# Fitting a nanobody to the helical face of a GxxExxY protein

The surface covered by this nanobody lies along a helix of a GxxExxY protein from Oxalobacteraceae and extends onto neighbouring loops and strands. It mixes hydrophobic side chains with amides and a positively charged arginine.

The target sequence: MHNAVWYQLECLQIQRAVGNVYQKLGRNLAEADYQQELSAEFTKLGIPYSNFQPSVSVGKQAHKLTHSLPHFICHGVIAVKIKVLPTTQHEHVARVSNFLKTSKSRLAILANFGTQPNATIELITR

The starting nanobody: QVQLVESGGGLVQAGGSLRLSCAASGSIFSNYGMGWYRQAPGKQRELVAAILSRLPPGYADSVKGRFTLSRDNAKNTVYLQMNSLKPEDTAVYYCNVLFSDKYWGQGTQVTVSS

The predicted pose of the binder on its target:
């Protein structure tokens, strides 16, 4: 895998992990539930990841940072953001796009576990 | 709701070519990635080619330069062109766009004789 190529196989692995979690848990649980289960699924599938968590809460600033940040970085380069909403909206895509402008990640996956009949996936690039 | 039907497998001599097709019902290609997988007897299923809506196709190292993935959105069909086939490519080939390990079709057998 070259640094200049897109990570299509890796993105599909992540899509499959999201699907497996949705099949197990269904929709409309808390984001934390999906984050916990998705990390377990990443481990099961051999997807290297890191949790993207701010330092321990410092009031309002920690909340703002968490809202803007992805939940995971997979393969060191693919941001993954979890949402639980009836539909994925333009402003949620825009927030992830803005994160990519200021990070080393070139790709992001926005996974929405609030939809039916499956989670929805948006692939966002810079 | 989504059904995927693989076809185009067969017996071919080493060095030959085959074109696999995956026909889908519904409008699945605009929002989801799709992959071609293969499973040889006694081995785990492996992802060999993937396509996502905005990115060019990607390939496993073992098939790069020999396999080409393409799609025809008007027909809701993706294709896997397999050239320079080797006995090691012998497997049942599956396409999958679903989010779950639960929903695999029957696949299409590819057998490459030496």
């Amino acid at each position: 895998m070259h640094n200049a190529v897109w990570y299509q196989l890796e993105c599909l692995q992540i899509q499959r992990a999201v699907g497996n979690v949705y099949q197990k848990l269904g929709r409309n649980l808390a984001e934390a539930d999906y984050q916990q289960e998705l990390s377990a699924e990443f481990t099961k599938l051999g997807i290297p990841y890191s949790n993207f968590q701010p330092s321990v809460s410092v009031g309002k600033q920690a909340h703002k940072l968490t809202h803007s940040l992805p939940h995971f970085i997979c393969h060191g380069v693919i941001a993954v953001k979890i949402k639980v909403l009836p539909t994925t909206q333009h402003e949620h895509v825009a927030r992830v796009s803005n994160f990519l402008k200021t990070s080393k990640s070139r790709l992001a996956i926005l996974a929405n576990f609030g939809t039916q009949p499956n989670a929805t996936i948006e692939l966002i690039t810079r | 709701q989504v059904q995927l039907v693989e076809s185009g497998g067969g017996l071919v001599q080493a060095g030959g070519s085959l074109r696999l097709s995956c026909a889908a019902s519904g409008s699945i290609f605009s929002n989801y990635g799709m992959g071609w997988y293969r499973q040889a007897p006694g081995k785990q299923r492996e992802l060999v080619a993937a396509i996502l809506s905005r990115l060019p196709p990607g390939y496993a190292d073992s098939v790069k330069g020999r396999f080409t993935l393409s799609r025809d959105n008007a027909k809701n069909t993706v294709y896997l062109q397999m050239n320079s086939l080797k006995p090691e490519d012998t497997a049942v080939y599956y396409c999958n766009v679903l989010f779950s390990d639960k929903y695999w079709g029957q696949g299409t057998q590819v057998t490459v004789s030496s």

All structures and binding changes here are computed predictions, not measurements. Residues are numbered sequentially along each chain, without an antibody numbering scheme. Each candidate mutates the binder and is built from, and compared with, the best design so far.

At the start, the binder's CDR2 loop covers target Trp6, Gln8 and their neighbours, CDR1 hydrogen-bonds to target Gln15, and CDR3 meets target Arg16, Gly19 and Asn20.

## The loops along the helix

Does Phe99Pro damage the interface? No, it is predicted to benefit binding. Binder Phe99, in CDR3, rests against target Gly19 and Asn118 and shares a backbone hydrogen bond with Asn20. Proline instead makes a backbone hydrogen bond with target Gly19. A smaller nonpolar residue may fit better against this part of the helix. This candidate becomes the best design so far.

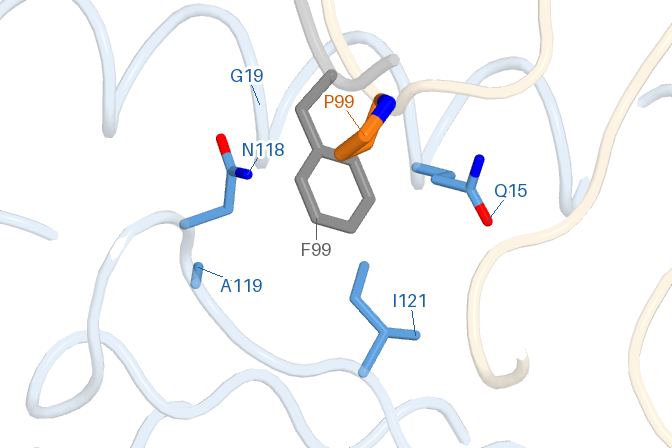
Phe99Pro is shown with the old side chain in gray, the new one in orange, and target residues including Gly19 and Asn118 in blue. Only one of the repeated predictions is pictured each time, with dashes for its possible hydrogen bonds; the text follows the consensus of the predictions, so the two can differ.

Could Leu52Lys with Asp101Ser cost the binder some of its grip? Yes, the modelled grip loosens greatly, and no reliable bound arrangement emerges. Binder Leu52, in CDR2, lies against target Gln8 and Cys11, while Asp101, in CDR3, forms a salt bridge with target Arg16 and hydrogen-bonds to Asn20. Putting a charge into a packed site and removing a charge pair could both hurt.

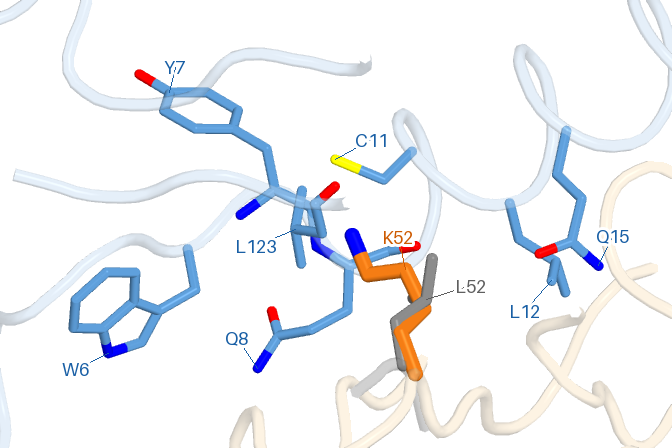
Leu52Lys is laid onto the earlier pose near target Gln8, Cys11 and Leu12.

Is there any binding penalty from Tyr59Ser with Ser100Arg? Yes, a large one is predicted, and the binder's placement becomes uncertain. Binder Tyr59, in CDR2, only grazes target Leu9, whereas Ser100, in CDR3, sits against target Gly19. Glycine allows a close approach that may leave little room for arginine, although losing the tyrosine could also matter.

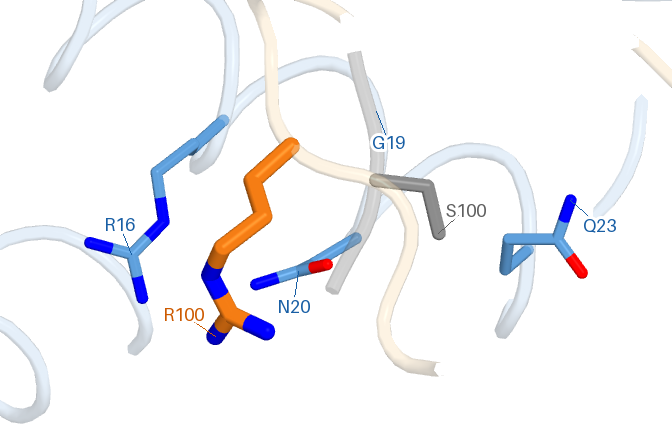
Ser100Arg is overlaid on the earlier pose beside target Arg16, Gly19, Asn20 and Gln23.

If only better binding counts, does Gly58Asn with Pro99Glu qualify? It does not, as predicted binding falls steeply and leaves no convincing complex. Binder Gly58, in CDR2, brushes target Gln8 and Leu9, and Pro99 bonds to the backbone of target Gly19. Asparagine may crowd or reshape CDR2, while glutamate brings a charge to a previously nonpolar position. The two effects cannot be separated.

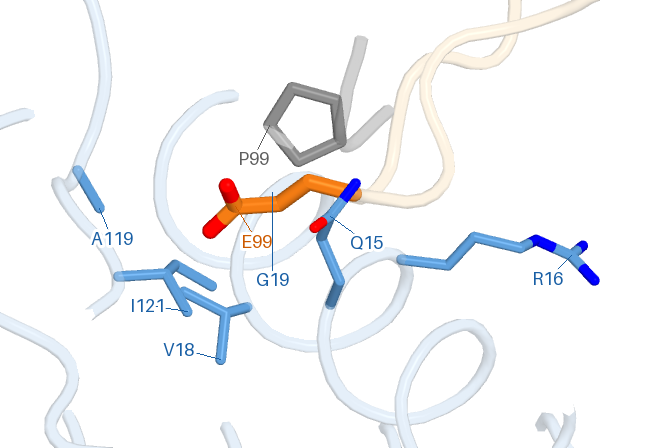
Pro99Glu is placed on the earlier pose near target Val18, Gly19 and Ile121.

Would Ser100Asn with Lys102Ser harm the interface? Yes, binding is expected to suffer badly. These CDR3 residues touch the target helix, Ser100 at target Gly19 and Lys102 at target Gln23. One mutation adds bulk at a close contact and the other shortens a long side chain. Either might unseat the loop, but there is no dependable structure in which to check.

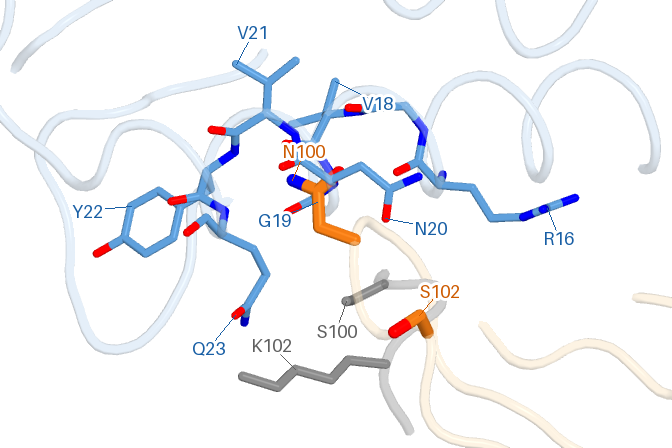
Ser100Asn and Lys102Ser are laid onto the earlier pose along the target stretch from Arg16 to Gln23.

## CDR1 and its neighbouring loops

Might Tyr32Arg with Leu98Ile weaken the binder's hold? Yes, the computed hold is far weaker, with no settled position on the target. Binder Tyr32, in CDR1, lies against target Gln15 and Ile121 and hydrogen-bonds to the backbone of Ala119. Binder Leu98, in CDR3, only skims target Gln15. Flexible, charged arginine may be a poor substitute for the ring, and isoleucine's branch near the backbone could disturb CDR3.

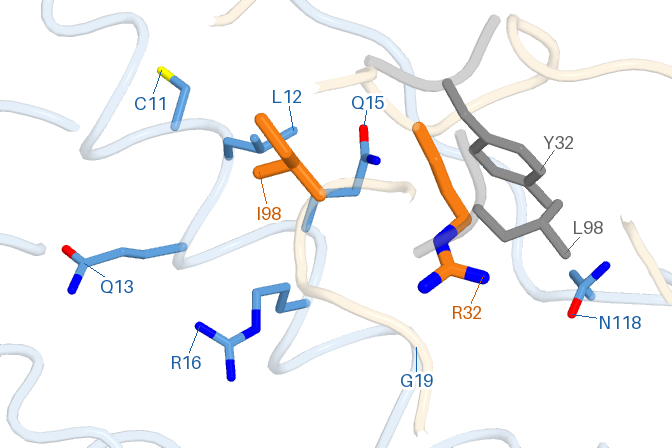
Tyr32Arg and Leu98Ile are overlaid on the earlier pose near target Gln15, Arg16 and Asn118.

Does Ile28Thr with Leu55Ile carry a binding penalty? None, and the prediction is a bonus. Binder position 28, in CDR1, has no lasting target contact before or after. In CDR2, Ile55 meets target Trp6, Gln8 and Leu123 just as leucine does, preserving a largely hydrophobic contact. Elsewhere, binder Ser100 gains contact with target Asn20. These small differences do not clearly explain the gain, and both mutations are carried forward.

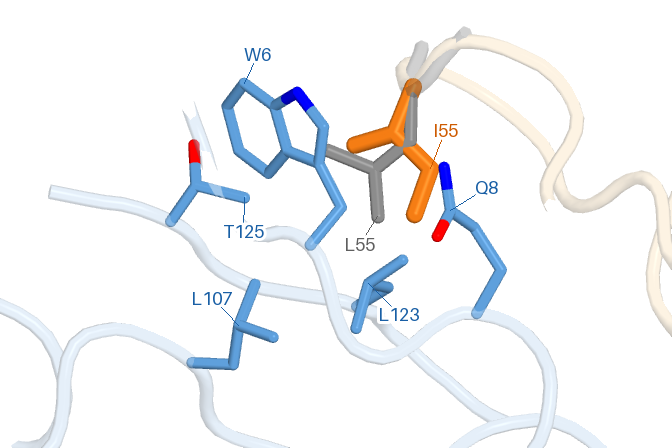
Leu55Ile is shown among target Trp6, Gln8, Leu107 and Leu123.

On a budget reserved for stronger binders, does Asp101Glu earn a place? No, computed binding drops sharply, and the complex is no longer credibly placed. In the best design so far, binder Asp101 hydrogen-bonds to target Asn20 through both backbone and side chain. Glutamate keeps the charge but adds a methylene group, which suggests that reach and geometry matter here and that negative charge alone is insufficient.

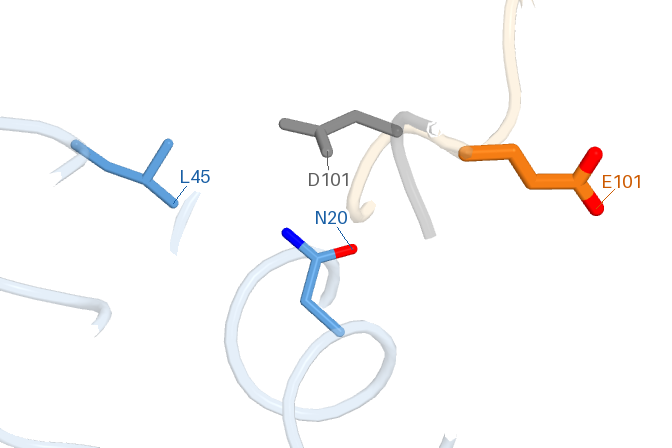
Asp101Glu is placed on the earlier pose with target Asn20 and Leu45.

## Between target Gln8 and Asn20

Do Leu52Arg and Ser100Lys together damage the interface? Yes, predicted binding suffers severely, without a trustworthy pose. Binder Leu52 nestles among target Gln8, Cys11 and Leu12, and binder Ser100 meets target Gly19 and Asn20. Long, positive side chains may be hard to accommodate at these sites, and lysine could be repelled by target Arg16. This echoes the earlier positive substitutions, though none is tested alone.

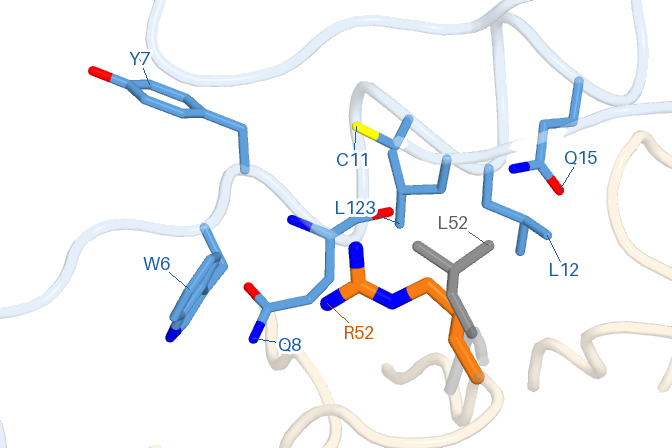
Leu52Arg is laid onto the earlier pose beside target Gln8, Cys11, Leu12 and Gln15.

Could Leu52Ser with Leu98Ala loosen the grip? No, the modelled grip tightens. Binder Ser52 trades leucine's packing for a hydrogen bond to target Gln8. Binder position 98 exchanges a backbone hydrogen bond to target Arg16 for contact with target Gln15.

The changes spread through the binder. Its Asn31 gains a hydrogen bond to the backbone of target Ile121, its Arg54 reaches target Leu123, and its Ile55 swaps target Leu123 for Cys11. Meanwhile, binder Tyr32 leaves target Asn118, and binder Pro57 loses its backbone bond to target Gln8. The smaller side chains may let the loops settle differently, but neither can take sole credit. Both join the best design so far.

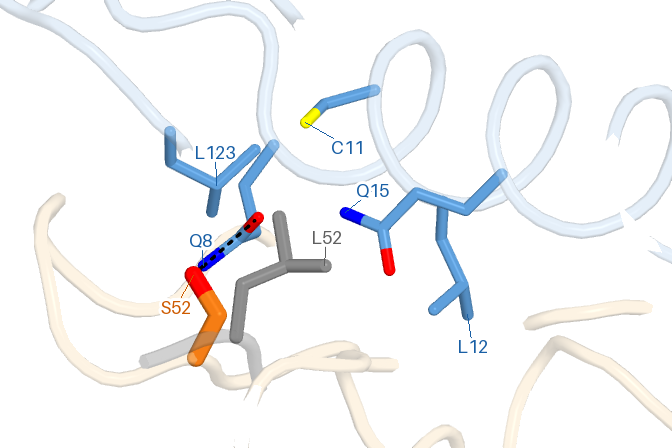
Leu52Ser is shown with target Gln8, Cys11, Leu12 and Gln15.

## Around target Asn118 and Ile121

Is there a penalty for Tyr32Asn with Pro99Ile? None is predicted, and no bonus either. Binder Asn32 gives up tyrosine's contacts with target Ala119 and Ile121 and scarcely reaches Gln15. Binder Ile99, however, covers target Val18, Ala119 and Ile121 in place of proline's Gly19 and Asn118. The binder also loses the Asn31 bond to target Ile121, the Ile55 contact with target Cys11 and the Asp101 salt bridge to target Arg16. Isoleucine's hydrophobic packing may offset these losses. Neither mutation is kept.

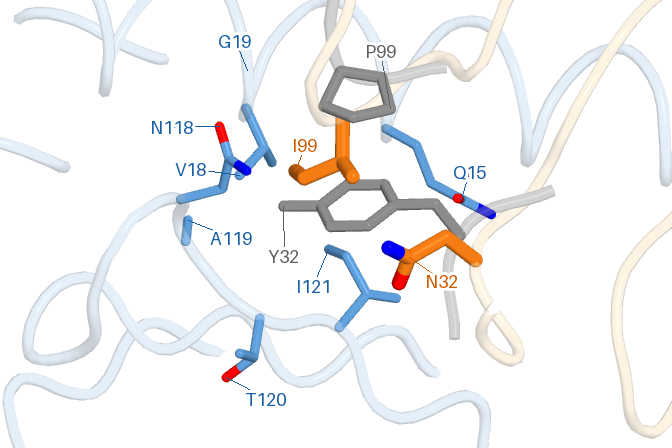
Pro99Ile and Tyr32Asn are shown near target Gln15, Val18, Ala119 and Ile121.

Does Tyr32Phe with Gly58Gln qualify as an improvement? No, expected binding falls a long way, and the bound arrangement is unclear. Phenylalanine retains the ring that binder Tyr32 sets against target Gln15, Ala119 and Ile121, but has no hydroxyl to bond with the Ala119 backbone. Glutamine adds bulk where binder Gly58 lightly touches target Gln8 and Leu9. This pair alone cannot show which matters more.

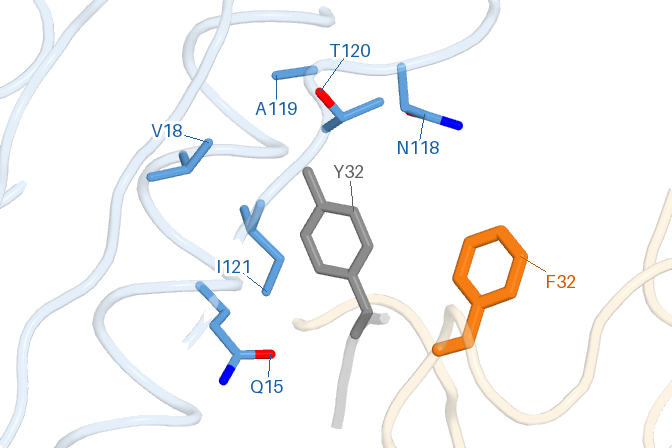
Tyr32Phe is overlaid on the earlier pose beside target Gln15, Ala119 and Ile121.

Would Phe29Ser harm the interface? No, binding is predicted to hold. Binder Phe29, in CDR1, leans on target Asn118, while serine makes no steady contact. That aromatic contact therefore seems to contribute little. With no clear gain, the best design so far retains Phe29.

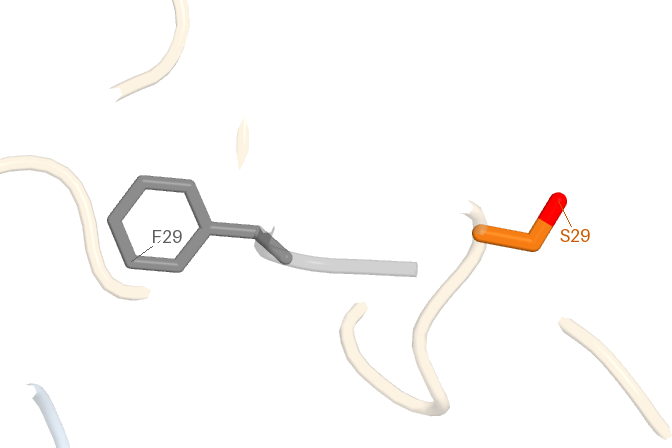
Phe29Ser is shown with the old binder laid onto the new pose and no target residue close enough to draw.

## The contacts around target Gln8 and Gln15

Can Ala50Val cost the binder some grip? Yes, the predicted grip loosens drastically, leaving no well-defined complex. Binder Ala50, in CDR2, fits against target Gln8 and Leu12. Valine is also hydrophobic, so the likely problem is size: its two extra methyl groups may not fit between the proteins.

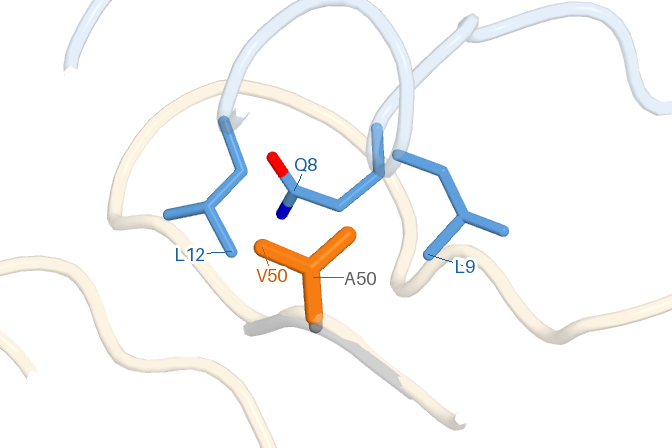
Ala50Val is placed on the earlier pose against target Gln8, Leu9 and Leu12.

Does Tyr32Phe by itself bring a penalty? The prediction shows neither penalty nor bonus, and tyrosine stays. Binder Phe32 loses the hydrogen bond to target Ala119 but still covers Gln15, Ala119 and Ile121, while binder Ser52 gains a hydrogen bond to target Gln15. The hydroxyl appears dispensable. That points to Gly58Gln, alone or in combination, as the source of the earlier pair's large loss.

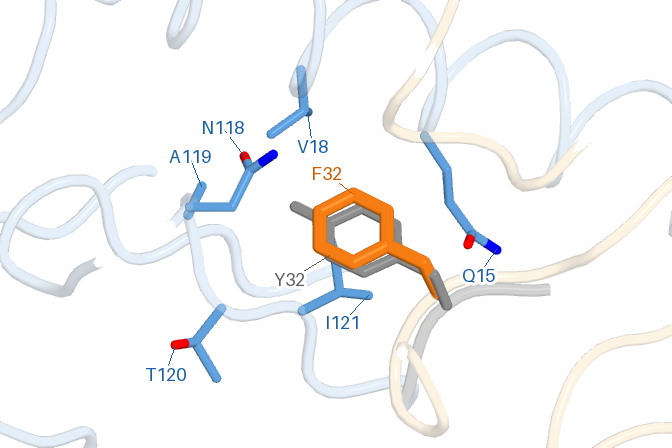
Tyr32Phe is shown among target Gln15, Ala119 and Ile121.

If stronger binding is the requirement, does Ser52Gly with Asn96Gln meet it? No, computed binding goes down substantially. Binder Gly52 loses serine's hydrogen bond to target Gln8, and the longer Gln96, in CDR3, loses asparagine's bond to target Arg16. Each keeps only a glancing contact. Binder Pro56 also loses its backbone bond to target Gln8, and binder Ala98 its contact with target Gln15. Losing several anchors together plausibly explains the drop, and neither mutation is kept.

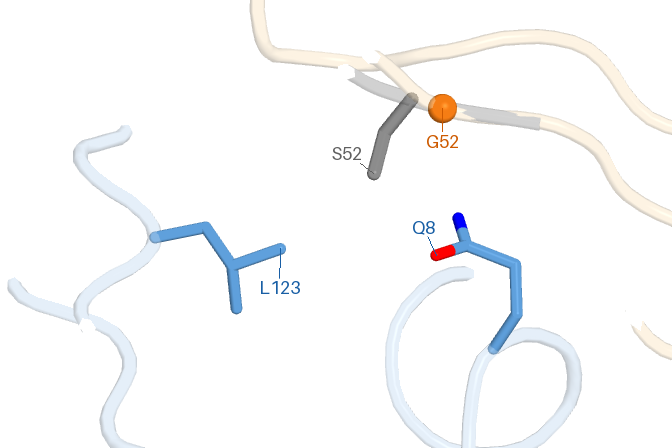
Ser52Gly is shown beside target Gln8 and Leu123.

## The whole interface

The best design overall combines Ile28Thr, Leu52Ser, Leu55Ile, Leu98Ala and Phe99Pro. It has a confidently modelled interface and is predicted to bind far better than the starting nanobody.

Its sequence: QVQLVESGGGLVQAGGSLRLSCAASGSTFSNYGMGWYRQAPGKQRELVAAISSRIPPGYADSVKGRFTLSRDNAKNTVYLQMNSLKPEDTAVYYCNVAPSDKYWGQGTQVTVSS

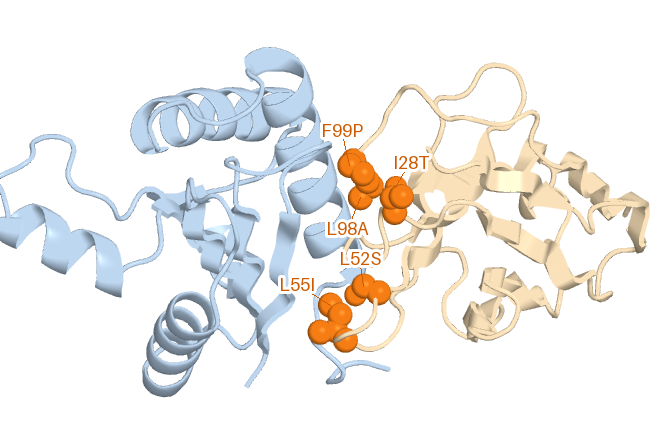
The whole final complex has the target in pale blue, the binder in pale orange, and side chains that differ from the start as orange spheres.

The predictions favor compact binder residues against the target helix: Ala50 at target Gln8 and Leu12, Ser52 at Gln8, Ala98 at Gln15 and Pro99 at Gly19. Larger side chains suit the flanks, with hydrophobic binder Ile55 against target Trp6, Cys11 and Leu107, and either tyrosine or phenylalanine at binder position 32 against target Ala119 and Ile121. Isoleucine at binder position 99 may be able to cover that latter patch instead.

They also favor short polar partners for target Arg16, which hydrogen-bonds to binder Asn96, as well as framework Tyr37, and forms a salt bridge with binder Asp101. The clearest binder changes to avoid are enlarging Ala50 and lengthening Asp101. Paired mutations argue more tentatively against replacing Gly58, putting long positive side chains at positions 32, 52 or 100, or placing a negative one at 99.